Side-chain replacements in an antibody Fv modelled against an FHA domain

The binder, an antibody Fv, covered a surface of strands and adjoining loops on a chordate FHA domain-containing protein. All structures and binding outcomes were computed, not measured.

Target sequence: MKGYLKTTGWVFKLQAETTTVGTHRDCDLCLQNGGVEEHHALIEWSKSEPCFVLSDLNSAHGTYVNDCRIHNAAVRLTPGDELHFGYGGSTYQLAVESPSMSDIIYKLSICV

Starting Fv: VH: QVQLVQSGAELKKPGSSVKVSCKASGYPFTVYPMNWVKQAPGQGLEWIGRILPYHDNTHYNQDFKDKATLTVDKSTNTAYMELSSLRSEDTAVYYCARNAKGGGLDWGQGTLVTVSS VL: DIQMTQSPSTLSASVGDRVTITCKASENIDDYLSWYQQKPGKAPKLLIYGADELQTGVPSRFSGSGSGTDFTLTISSLQPDDFATYYCGQYYSYDRTFGQGTKVEVK

Numbering is sequential along each chain. Binder residues are marked heavy or light, and each mutant was made from and compared with the incumbent, the best design up to that point.

1. Heavy L52Q improved predicted affinity and became the incumbent. In CDR-H2, both leucine and glutamine only grazed target T18, L42 and E44, while heavy V31 lost its packing on target L57 and heavy Y32 its hydrogen bond to target T20. The contacts did not explain the gain.

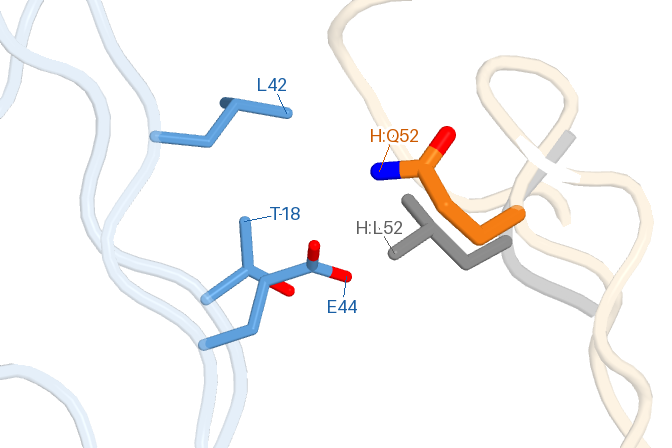
Heavy L52Q near target T18, L42 and E44, with the old side chain gray, the new one orange and target residues blue. The close-ups each come from a single predicted structure, whose polar contacts are dashed; a bond that most other predictions lack is treated as absent in the text.

2. Incorporating heavy Y54L+H55F sharply reduced predicted affinity. Heavy Y54 had packed against target L42, S55 and L57, and heavy H55 had hydrogen-bonded to target E44. Both replacements made only glancing contact, and a new bond from heavy Q52 to target E44 apparently could not compensate.

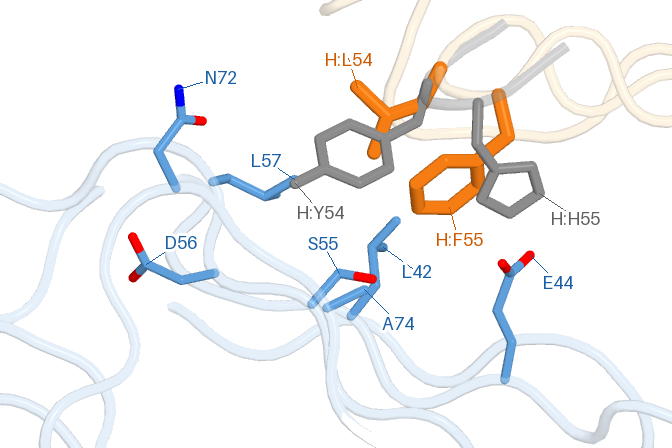
Heavy Y54L+H55F with target L42, E44, S55 and L57.

3. The heavy K101N + light Y94L mutant was predicted to bind far less tightly. Heavy K101 had engaged the target R25 backbone and D26, while light Y94 had packed on target E17, W45 and K47. The mutant could not be placed reliably, and neither replacement could be blamed alone.

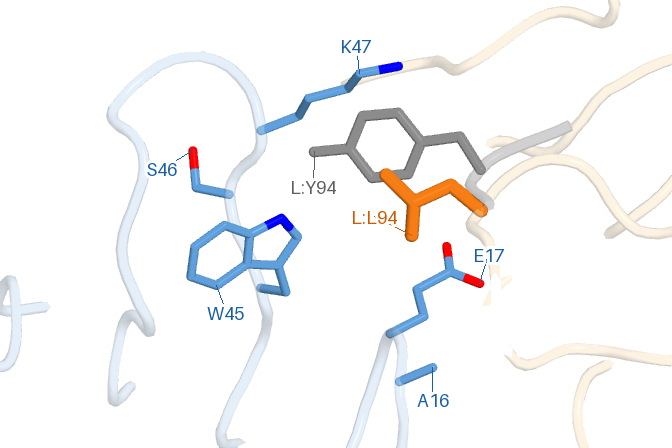
Light Y94L with target E17, W45 and K47.

4. With heavy V31H+N99Y, the computed outcome was a large decline. Heavy H31 kept contact with target H39 but exchanged T20 for L57. Heavy Y99 bonded to the target T18 backbone, and heavy Y54 lost its packing on target L42. The bulkier pair may have disturbed the fit.

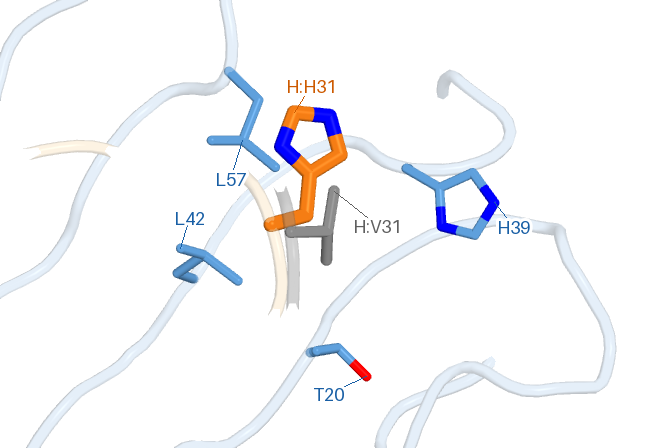
Heavy V31H with target T20, H39 and L57.

5. Once heavy Y32D was in the sequence, predicted affinity was much lower. The CDR-H1 tyrosine had packed on target T20 and H39 and hydrogen-bonded to the latter, whereas aspartate scarcely reached T20. Losing the ring probably cost binding, perhaps compounded by placing negative charge near target D26.

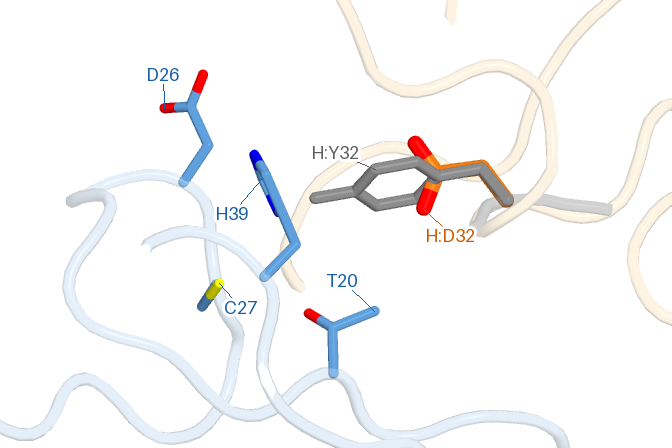
Heavy Y32D with target T20, D26 and H39.

6. Heavy Q52R was destabilizing for modelled binding. Unlike the lightly engaged glutamine, arginine formed salt bridges with target E17 and E44 and bonded to the target W45 backbone. These contacts did not account for the decline, although accommodating and desolvating a long charged side chain can cost more than it returns.

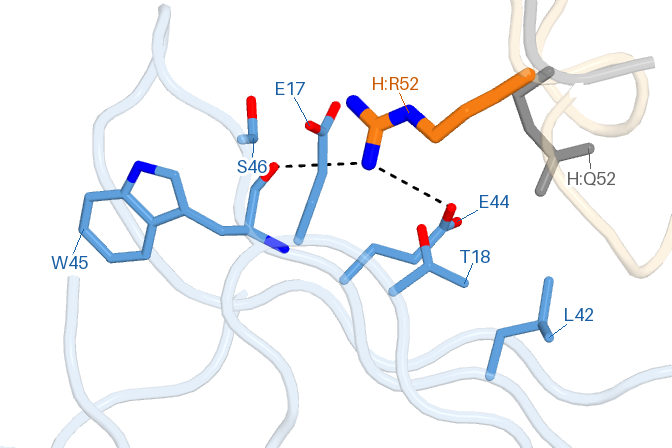
Heavy Q52R with target E17, E44 and W45.

7. Heavy Y54W + light Y32F improved predicted affinity and became the incumbent. Tryptophan retained packing on target L57 but not L42 or S55. Phenylalanine still lay against target K13, Q15 and A16, without the former hydrogen bond to the L14 backbone. Ring packing may have mattered more than either hydroxyl, but the source of the gain was unresolved.

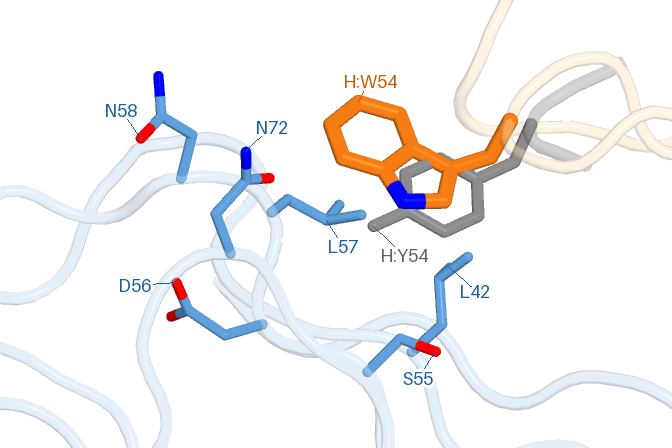
Heavy Y54W with target L42, S55 and L57.

8. Incorporating heavy P33N+N57H raised predicted affinity, and both replacements were carried forward. Proline had only brushed target T18, whereas asparagine hydrogen-bonded to target E17 and T18. Light R96 gained a salt bridge to target E17, although light Y94 lost its bond to the target W45 backbone. Position 57 made no persistent contact, so the new polar network was the likelier, though unisolated, cause.

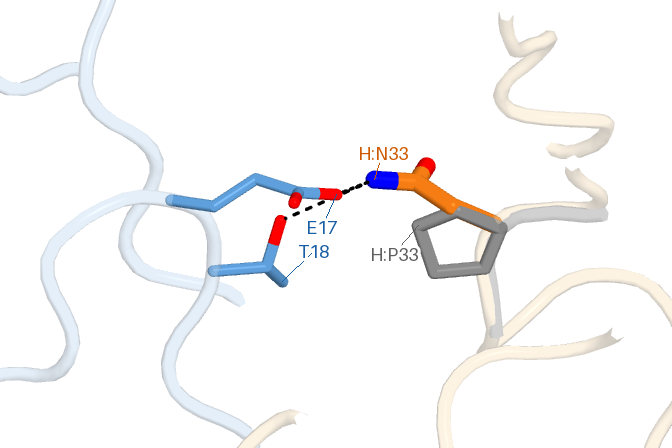
Heavy P33N with target E17 and T18.

9. The heavy Y32V + light Y94E mutant was predicted to bind much less tightly. Valine lost the packing on target T20 and H39, whereas glutamate preserved the contacts with target W45 and K47 and added a hydrogen bond to W45. As in mutant 5, suspicion fell on the missing heavy-chain ring.

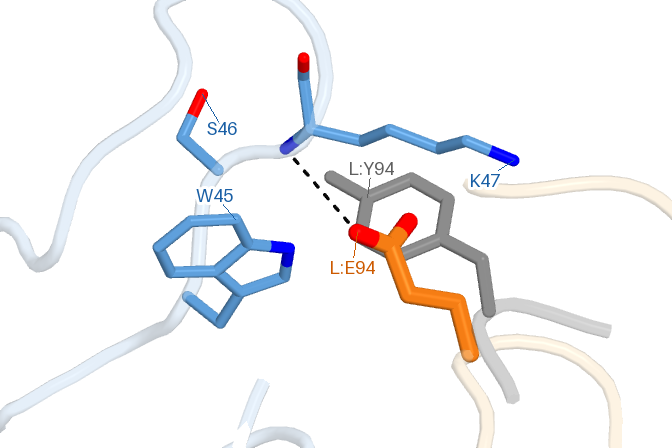
Light Y94E with target W45, S46 and K47.

10. For light S93T, the computed outcome was a decline. Neither side chain held a target contact, yet heavy N33, heavy N99 and light R96 all lost their polar links to target E17. The added methyl group may have shifted CDR-L3 enough to disturb that network.

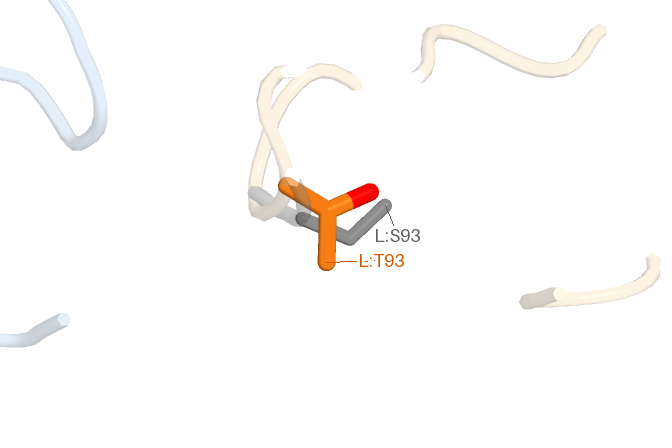
Light S93T, with no target residue close enough to be drawn.

11. Once heavy Q52L+H55F was introduced, predicted affinity was far lower. Position 52 remained marginal, while phenylalanine, unable to donate histidine's hydrogen bond, left target E44 and packed on S55. Heavy H57 bonded to target E44 instead, but heavy N33 lost its bond to target E17, and the rearrangement appeared a poor substitute.

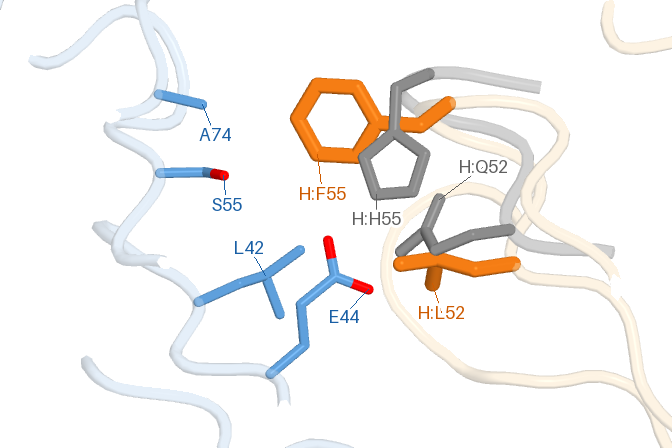
Heavy Q52L+H55F with target L42, E44 and S55.

12. Heavy H55F+A100V was destabilizing for modelled binding. Phenylalanine again traded the hydrogen bond to target E44 for packing on target S55. Position 100 in CDR-H3 had no lasting contact before or after, making the lost bond the more plausible cause.

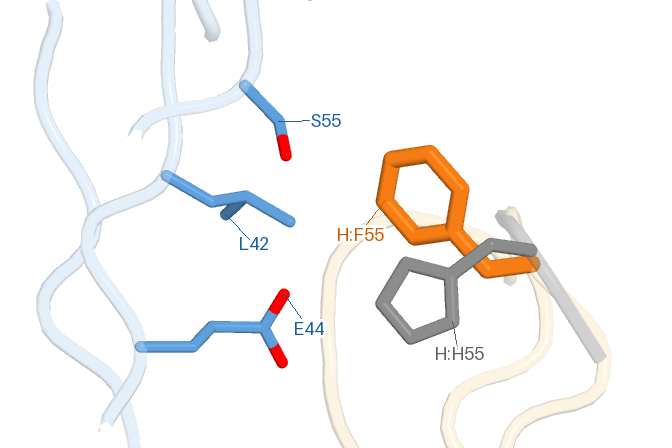
Heavy H55F with target L42, E44 and S55.

13. Heavy H55F+N99R brought a steep decline in predicted affinity. Asparagine had hydrogen-bonded to target E17; arginine instead packed against it, bonded to target Q15 and the T18 backbone, and formed a salt bridge with target D28. However, heavy F55 again lacked the bond to target E44, and light D31 lost its salt bridge to target K13.

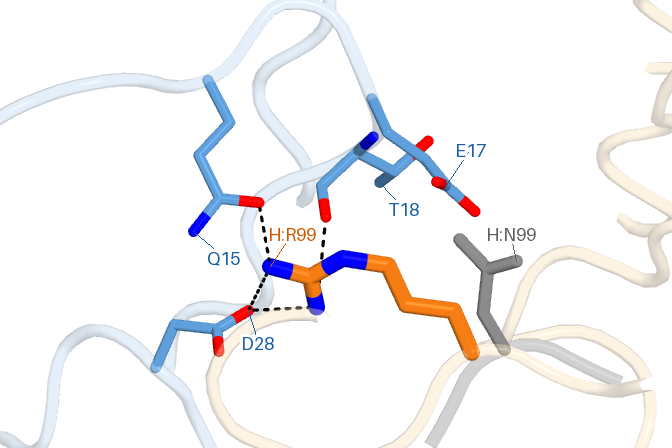
Heavy N99R with target Q15, E17, T18 and D28.

14. Incorporating heavy N99R + light E53I reduced predicted affinity. Arginine made the same contacts as before, and light position 53 had no stable contact. Light F32 lost its packing on target A16 and light Y94 its bond to the target K47 backbone, suggesting that a large residue at heavy position 99 displaced neighbouring contacts.

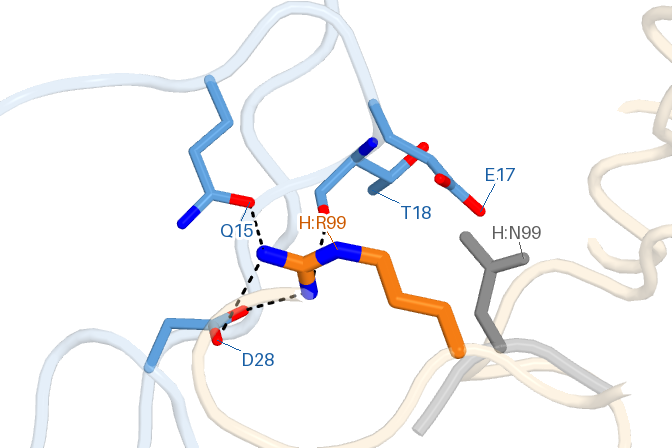
Heavy N99R with target Q15, E17, T18 and D28.

15. The heavy Y32V+G102R mutant was predicted to bind far less tightly. Valine again failed to hold target T20 and H39. Arginine kept glycine's backbone hydrogen bond to target D28 but added no salt bridge. The missing ring was a plausible cause, although the two effects were not separated.

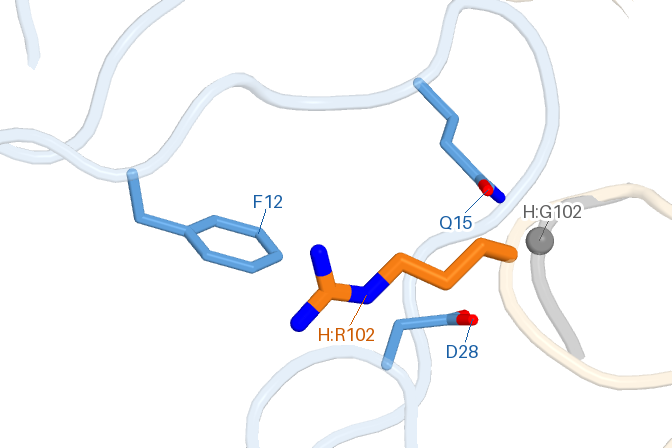
Heavy G102R with target F12, Q15 and D28.

16. With heavy Q52L alone, the computed outcome was a decline. Both residues only skimmed target L42 and E44, but heavy N33 lost its bond to target T18. This agreed with mutant 1 in favoring glutamine, and suggested that heavy H55F had deepened the loss in mutant 11.

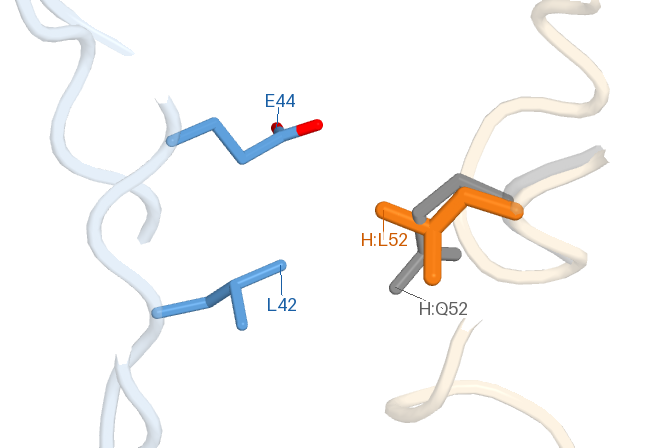
Heavy Q52L with target L42 and E44.

17. Once heavy K101M + light Y91E was in place, predicted affinity was much lower. No dependable binding arrangement emerged. Methionine lacked the amine available for bonding to the target R25 backbone near acidic D26, while light Y91 had only grazed target Q15 and A16. Together with mutant 3, this implicated the lysine without isolating it.

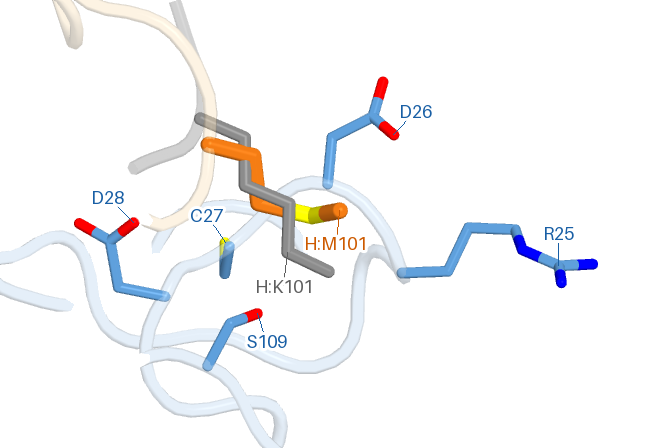
Heavy K101M with target R25, D26 and D28.

The best design overall was mutant 8, carrying heavy P33N+L52Q+Y54W+N57H and light Y32F. It had a confidently modelled interface and was predicted to bind far better than the starting Fv.

Final Fv: VH: QVQLVQSGAELKKPGSSVKVSCKASGYPFTVYNMNWVKQAPGQGLEWIGRIQPWHDHTHYNQDFKDKATLTVDKSTNTAYMELSSLRSEDTAVYYCARNAKGGGLDWGQGTLVTVSS VL: DIQMTQSPSTLSASVGDRVTITCKASENIDDFLSWYQQKPGKAPKLLIYGADELQTGVPSRFSGSGSGTDFTLTISSLQPDDFATYYCGQYYSYDRTFGQGTKVEVK

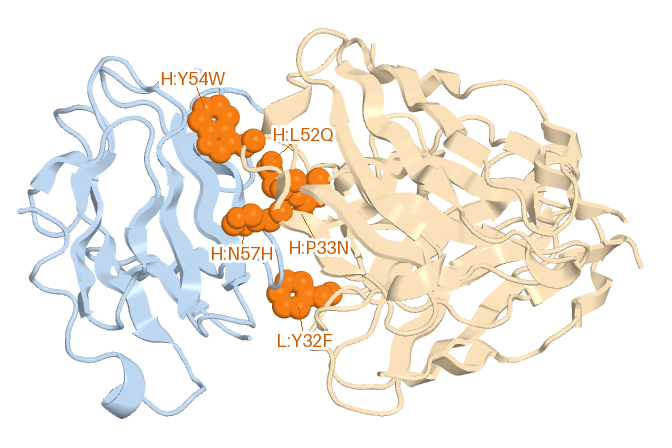
The final complex, with the target pale blue, the binder pale orange and side chains differing from the start as orange spheres.

The predictions favored aromatic packing around a polar centre. The clearest requirement was heavy Y32 against target T20 and H39. Rings at heavy 54, light 32 and light 94 covered target L57, K13/Q15/A16 and W45/K47, respectively. Target E17 was best served by heavy N33, R50 and N99 with light R96, and target E44 by a hydrogen-bond donor, heavy H55. Heavy K101 and the heavy G102 backbone held the target loop from R25 to D28, acidic light D30 and D31 paired with target K13, and neutral, polar glutamine was preferred at heavy 52.

The predictions argued against small residues at heavy 32, leucine or arginine at heavy 52, and threonine at light 93. On the weaker evidence of paired replacements, they also disfavored phenylalanine at heavy 55, bulky residues at heavy 99 and removal of heavy K101. Added salt bridges did not by themselves improve predicted binding.